Mutating a minibinder against cobalamin biosynthesis protein CbiX

The target is cobalamin biosynthesis protein CbiX from Myxococcia, possibly just one domain of it.

Target sequence: MRRPRPGAPGSGQHRVKRAILLVDHGSRRAEANAQLGALAERVRLRRPEVVVELAHLELVEPTLTQGIEACVEAGAEEIAVVPYFLGPGRHTQEDIPRQIDDARARHPGVVFRIGEPLGLHDRLIDALLERADEAS

Starting binder: NREAEEEFAEEVFENIRELVRNMYEGFLARGLSPEEARDIVKRHIKRRLRNLALIFEDPEIMEELERKVDELLDQLR

The predicted pose of the binder on its target:
Amino acid sequence: MRRPRPGAPGSGQHRVKRAILLVDHGSRRAEANAQLGALAERVRLRRPEVVVELAHLELVEPTLTQGIEACVEAGAEEIAVVPYFLGPGRHTQEDIPRQIDDARARHPGVVFRIGEPLGLHDRLIDALLERADEAS
Amino acid sequence: NREAEEEFAEEVFENIRELVRNMYEGFLARGLSPEEARDIVKRHIKRRLRNLALIFEDPEIMEELERKVDELLDQLR
Repeated sequence: MRRPRPGAPGSGQHRVKRAILLVDHGSRRAEANAQLGALAERVRLRRPEVVVELAHLELVEPTLTQGIEACVEAGAEEIAVVPYFLGPGRHTQEDIPRQIDDARARHPGVVFRIGEPLGLHDRLIDALLERADEAS
Repeated sequence: NREAEEEFAEEVFENIRELVRNMYEGFLARGLSPEEARDIVKRHIKRRLRNLALIFEDPEIMEELERKVDELLDQLR
């Protein structure tokens, strides 16, 4: 059983405030946009110390710029931009990197990292196989 | 179903409570006034609540979550 501890010597040092920015395409269907929000909630429950924001590239707010500014406003010093896309495409190879380059210029003190799309991640393959097994 | 949503809402509220405390105390430690810190935290949490309202099916569960969060935010000076 762990007890919370007050700051130890050295724990008064600044810790890097990290954020995850989840990005999808955006949709005219409200339930699709709500799914990104539900995903964000599940990420927050697993990483309670990390700021989690979401953004949509098109059609709905928050936009990618708005999501980035929300992360910075919350105090983030390192932002992992995670595309919620199954594979590579114009958005993941061009649009997101370009907008993040613009953000680096606006926030030179913030470290931006861009994650790969989910693609052929082993855990995605596992999930796919589970879905196939559950199909009835 | 309602039971699963109630459990999820409780987990979400506890997560919000911890985030609110950490953000607020962190901003105060960075030198923001209590008013500035409170305003930023409220904006962040209110944005999250709008998204949460889109994913809960039972409006009573969402209303109770909002009430508890509002009380939590009002306890910030």

Every structure and binding outcome here comes from prediction, and none has been measured.

L19→A in the starting binder appears to improve predicted binding. Neither side chain at this position in the binder's first helix keeps a steady contact with the target, so the contacts don't explain the gain. This design becomes the current lead.

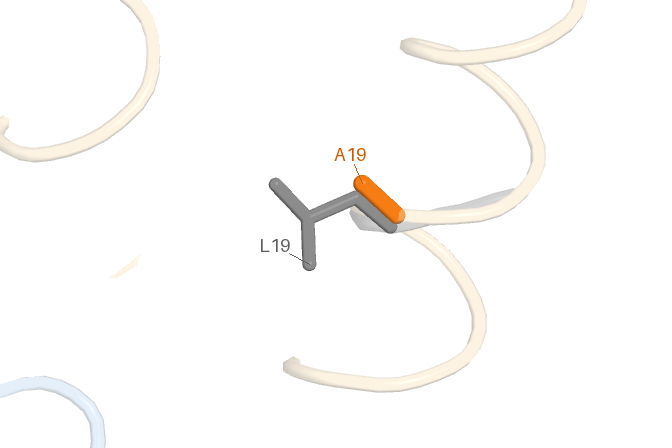
L19→A, with no target residue near enough to draw; close-ups show old side chains in gray, new ones in orange and target residues in blue. In every panel, a dashed line is a polar contact in that particular model; the discussion ignores those that don't recur across predictions.

As a result of F8→V + N15→Y + R43→D + N51→I, much of the predicted affinity is lost, and the binder has no reliable placement. In the current lead, F8 rests on target L45, N15 hydrogen-bonds to the backbone of target R44, and R43 pairs with target E73. Aspartate would put like charges together at that last spot, though any of the mutations could be responsible.

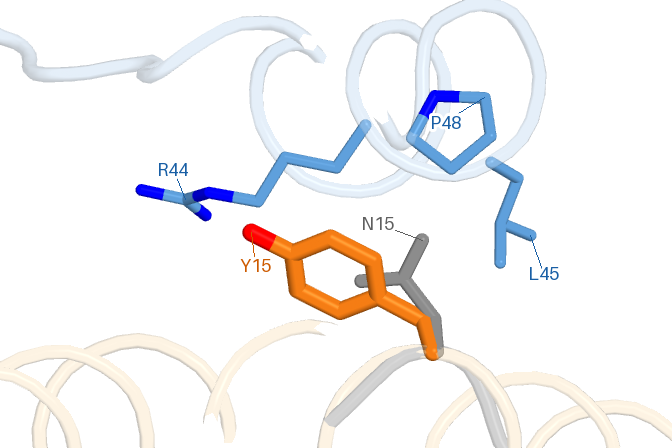
N15→Y laid onto the lead's pose, near target R44, L45 and P48.

If we introduce N15→S alone, what we see is looser predicted binding. Serine only grazes target R44 and L45, and the backbone hydrogen bond disappears, probably because the side chain is too short. Binder I55 picks up target G37, but binder F8 loses its packing with target L45 and binder R48 with target E41. Asparagine stays.

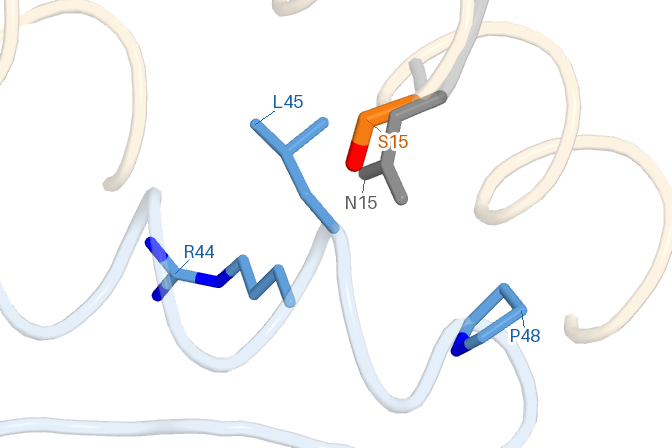
N15→S beside target R44, L45 and P48.

When E11→K + R30→W + R48→M + N51→H is introduced into the current lead, modelled binding declines sharply, leaving no trustworthy pose. Binder R30 had donated a hydrogen bond to the backbone of target G75, and binder R48 had formed a salt bridge with target E41. Methionine cannot keep that charge pair, and tryptophan may fit poorly beside the target loop. The set is dropped.

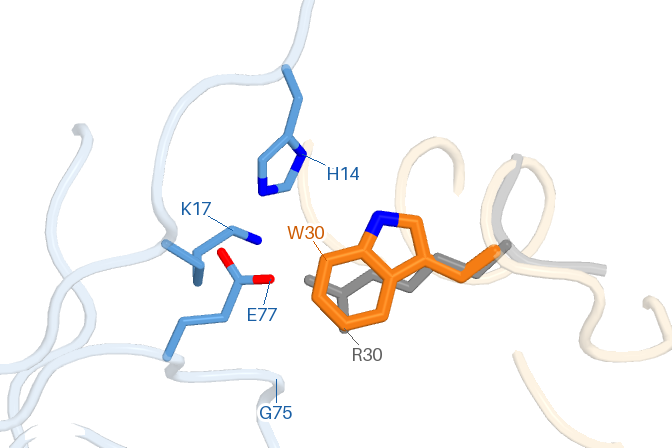
R30→W laid onto the lead's pose, near target K17, G75 and E77.

E10→A + R21→K + M23→L + N51→Q appears to strengthen predicted binding. Binder N51 only brushed target L54, whereas the longer glutamine settles against it. Binder L23 lightly reaches target V51 and A74, where methionine had no steady contact in the lead, and positions 10 and 21 stay clear of the target. Binder R30 also gains packing with target G75 and a salt bridge to E77, while binder R47 pairs with target E73. The credit can't be divided, and all four mutations pass into the current lead.

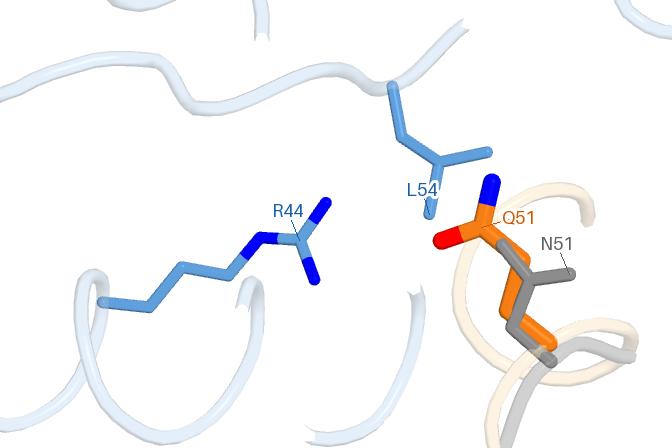
N51→Q with target R44 and L54.

With F8→M + L23→N + I40→F + R43→A, predicted affinity falls steeply, and no dependable pose remains. In the lead, binder I40 lies against target E73 while binder R43 neutralizes its charge. Alanine removes that pairing and phenylalanine may crowd the spot, while asparagine brings a polar group toward the target's nonpolar V51 and A74. The lead is unchanged.

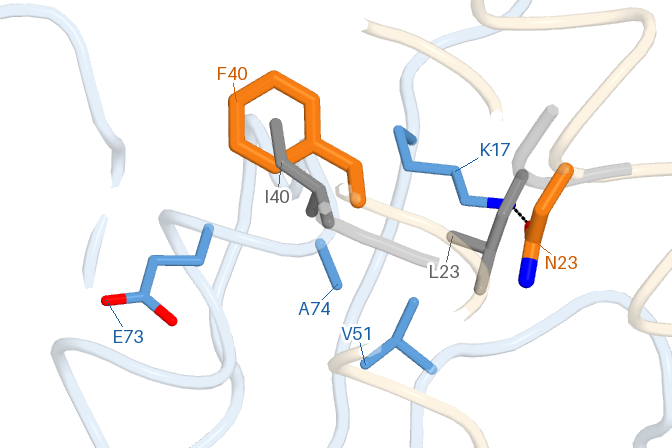
I40→F + L23→N with target K17, V51, E73 and A74.

Introduce L32→A + I40→E + H44→R + I55→S, and we see far looser modelled binding, with no settled position. Glutamate at binder position 40 would face target E73 and plausibly repel it. The set also replaces binder H44, which hydrogen-bonds to target E53, and I55, which covers target A38. Binder L32 had no steady contact to lose. None of these is kept.

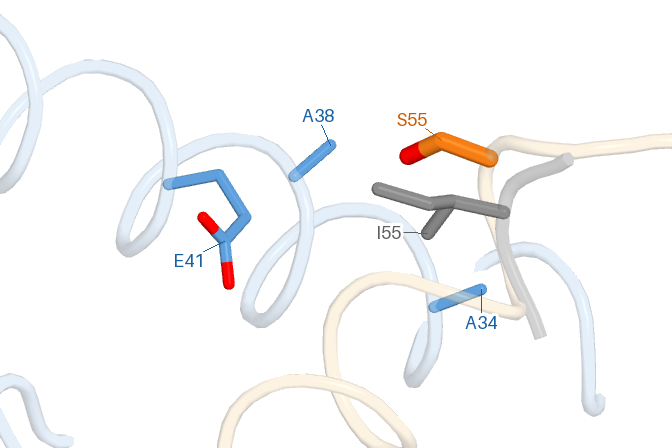
I55→S laid onto the lead's pose, near target A34, A38 and E41.

When R30→F + R43→M + R47→Q + L52→I goes into the current lead, predicted binding declines drastically, and the complex becomes uncertain. The binder arginines had formed salt bridges with the target: R30 with E77, R43 with E73, and R47 with E53 and E73. Leaving this acidic surface without positive partners is a likely cause, although binder L52, which lay against target E41, changes too. The lead stands.

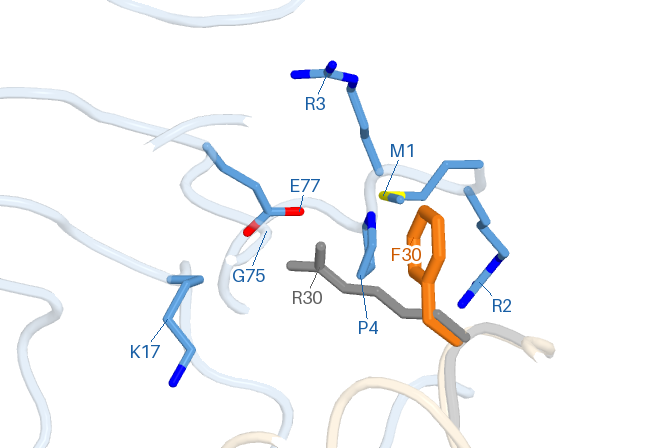
R30→F laid onto the lead's pose, with target residues including K17, G75 and E77.

R77→Q appears to have essentially no effect on predicted binding. This is the binder's last residue, and neither version holds on to the target. Binder I55 gains a contact with target G37, to no clear benefit, so the lead stays as it is.

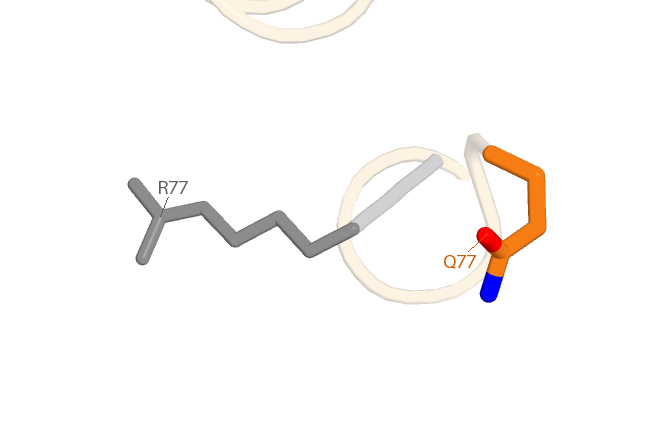
R77→Q with the old binder laid onto the new pose and no target residue near enough to draw.

As a result of F8→W + V12→N + F27→L + R47→K, a great deal of computed affinity is lost, along with any credible pose. Binder F8 and F27 had covered target L45 and A74, and V12 had skimmed target E41 and L45. Lysine keeps the charge at binder position 47, but may span target E53 and E73 less well than arginine's broad tip. The design is set aside.

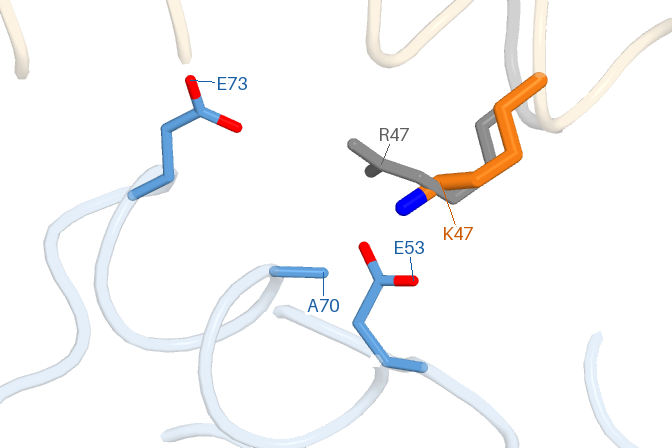
R47→K with target E53, A70 and E73.

If we introduce V12→E + N22→F + L23→K + L32→F, the prediction is much looser binding and no well-defined complex. These binder positions had faint contacts at most: V12 with target E41 and L45, N22 with P48 and E49, and L23 with V51 and A74. New charges beside nonpolar surface may be costly, but the old contacts say little about the cause. Nothing carries forward.

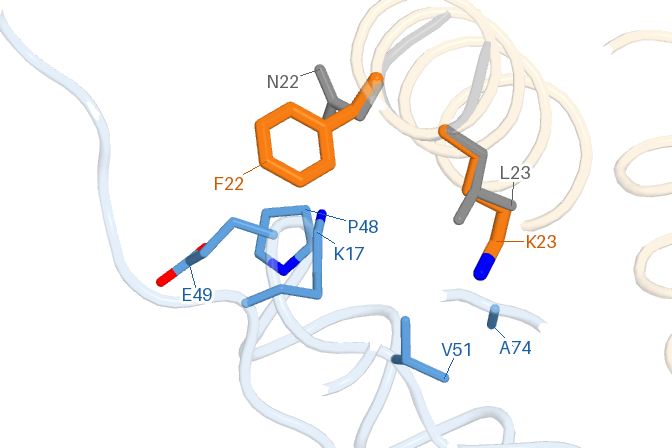
N22→F + L23→K laid onto the lead's pose, near target P48, E49, V51 and A74.

When E11→S + R43→I + Q51→L + I55→A is introduced, modelled binding declines and the binder shifts. Binder S11 still meets target L45, L51 reaches target P62 as well as L54, and A55 sits on target A34 instead of A38. Binder F8 and V12 gain packing around target E41. However, isoleucine gives up the salt bridge to target E73, and binder N15, E18 and F27 lose their packing with target R44, P48 and A74, respectively. The new contacts apparently don't compensate, so the lead stays.

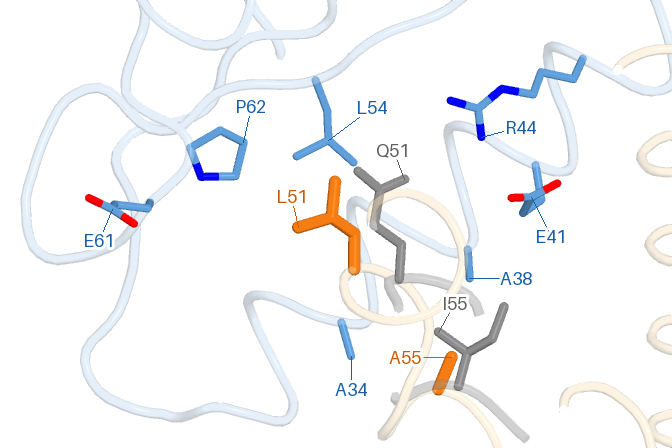
Q51→L + I55→A with target residues including A34, A38, L54 and P62.

N1→S appears to leave predicted binding about where it was. The binder's first residue has no lasting target contact before or after, and the mutation is not adopted.

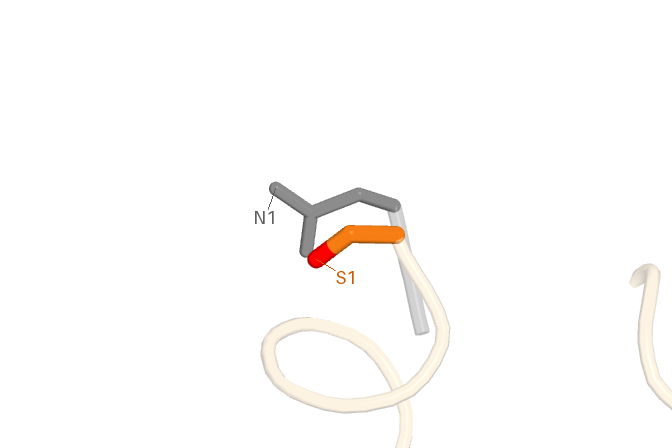
N1→S, with no target residue near enough to draw.

As a result of E18→I + R30→K + H44→V + R77→Q, predicted affinity is gained. Binder I18 meets target P48 as glutamate did, and is plausibly a better match for that nonpolar ring. Binder V44 trades histidine's hydrogen bond to target E53 for packing with A74, and binder R47 now also leans on target A70. Binder K30 keeps the hydrogen bond to target G75 but loses the packing there and the salt bridge to E77. R77→Q was neutral alone, so the gain probably lies among the others. This becomes the current lead.

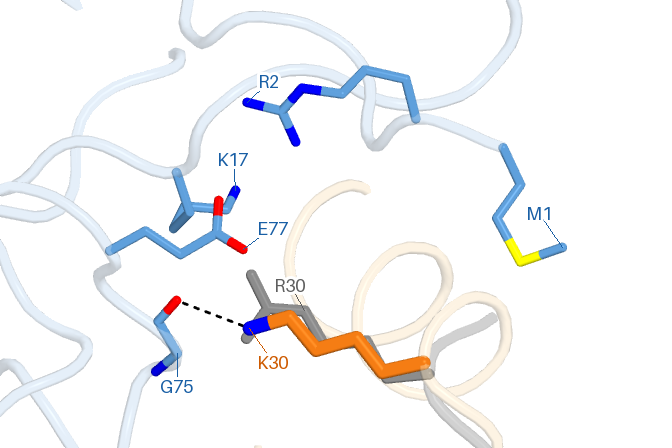
R30→K with target residues including K17, G75 and E77.

Introduce E11→D + N22→F + F27→Y + R48→E, and we see far weaker predicted binding, without a reliable pose. Binder R48 had paired with target E41 despite lying near the positive target R44, and glutamate would turn that pairing into repulsion. Tyrosine also adds a hydroxyl where binder F27 covered target A74 and G75. The set is discarded.

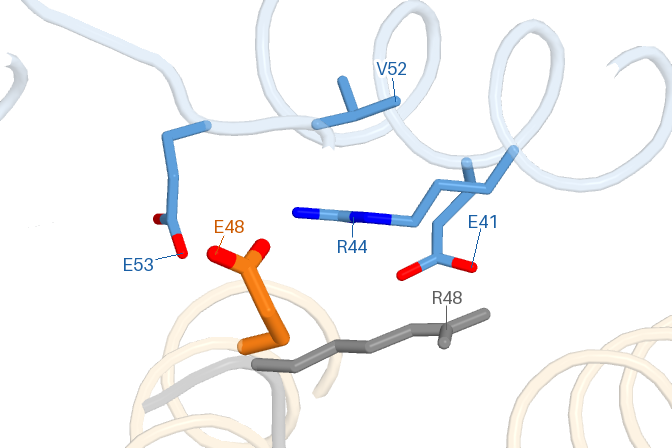
R48→E laid onto the lead's pose, near target E41, R44, V52 and E53.

When F8→M + I18→L + K30→I + R47→K enters the current lead, computed binding declines steeply, and the binder's position is unclear. Isoleucine has no side-chain donor for the backbone of target G75. The other swaps look mild, but they alter the binder residues resting on target L45, P48 and A70, where shape may matter. The lead is retained.

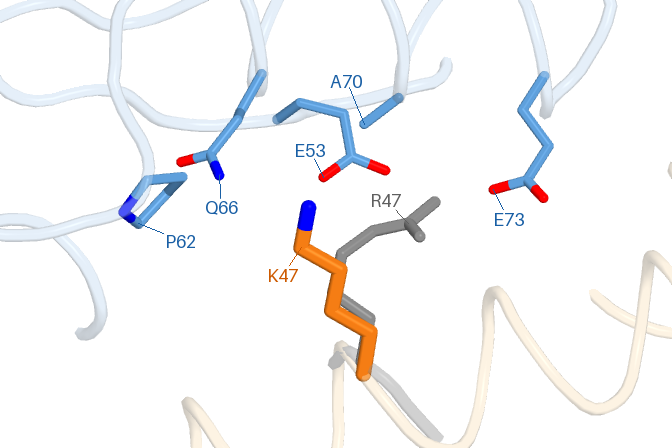
R47→K laid onto the lead's pose, with target residues including E53, A70 and E73.

F8→N + F27→H + I40→T + R48→A appears to impair predicted binding severely, leaving no convincing pose. More polar side chains replace the binder's nonpolar cover over target L45, A74 and the stem of E73, and alanine abandons the salt bridge to target E41. These mutations are not kept.

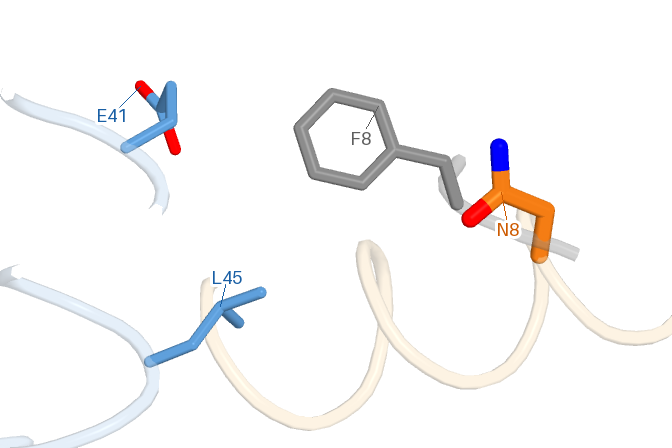
F8→N laid onto the lead's pose, near target E41 and L45.

The best design overall carries E10→A + E18→I + L19→A + R21→K + M23→L + R30→K + H44→V + N51→Q + R77→Q. It is predicted to bind far better than the starting binder, with a confidently modelled interface.

Final binder: NREAEEEFAAEVFENIRIAVKNLYEGFLAKGLSPEEARDIVKRVIKRRLRQLALIFEDPEIMEELERKVDELLDQLQ

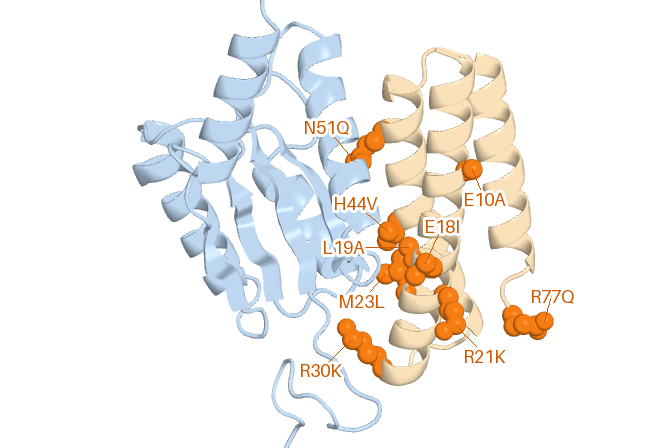
The final complex, with the target pale blue, the binder pale orange and side chains that differ from the start as orange spheres.

The predictions favor nonpolar cover over the target's exposed patches: binder F8 on target L45, I18 on P48, L23, F27 and V44 around A74, I40 and L52 along the stems of E73 and E41, and I55 on G37 and A38. Binder E11 and Q51 add packing with target L45 and L54. The predictions also favor arginines facing the target's glutamates, with binder R43 at E73, R47 at E53 and E73, and R48 at E41. The target backbone takes hydrogen bonds at R44 from binder N15, and at G75 from a long, positive side chain at binder position 30.

The clearest thing to avoid is shortening binder N15 to serine, which lowers predicted binding on its own. Designs that replace those arginines or either interface phenylalanine, put acids opposite the target's glutamates, or place a hydrophobic residue at binder position 30 also fare worse in the models. Those mutations always come in groups, so each individual warning is an inference.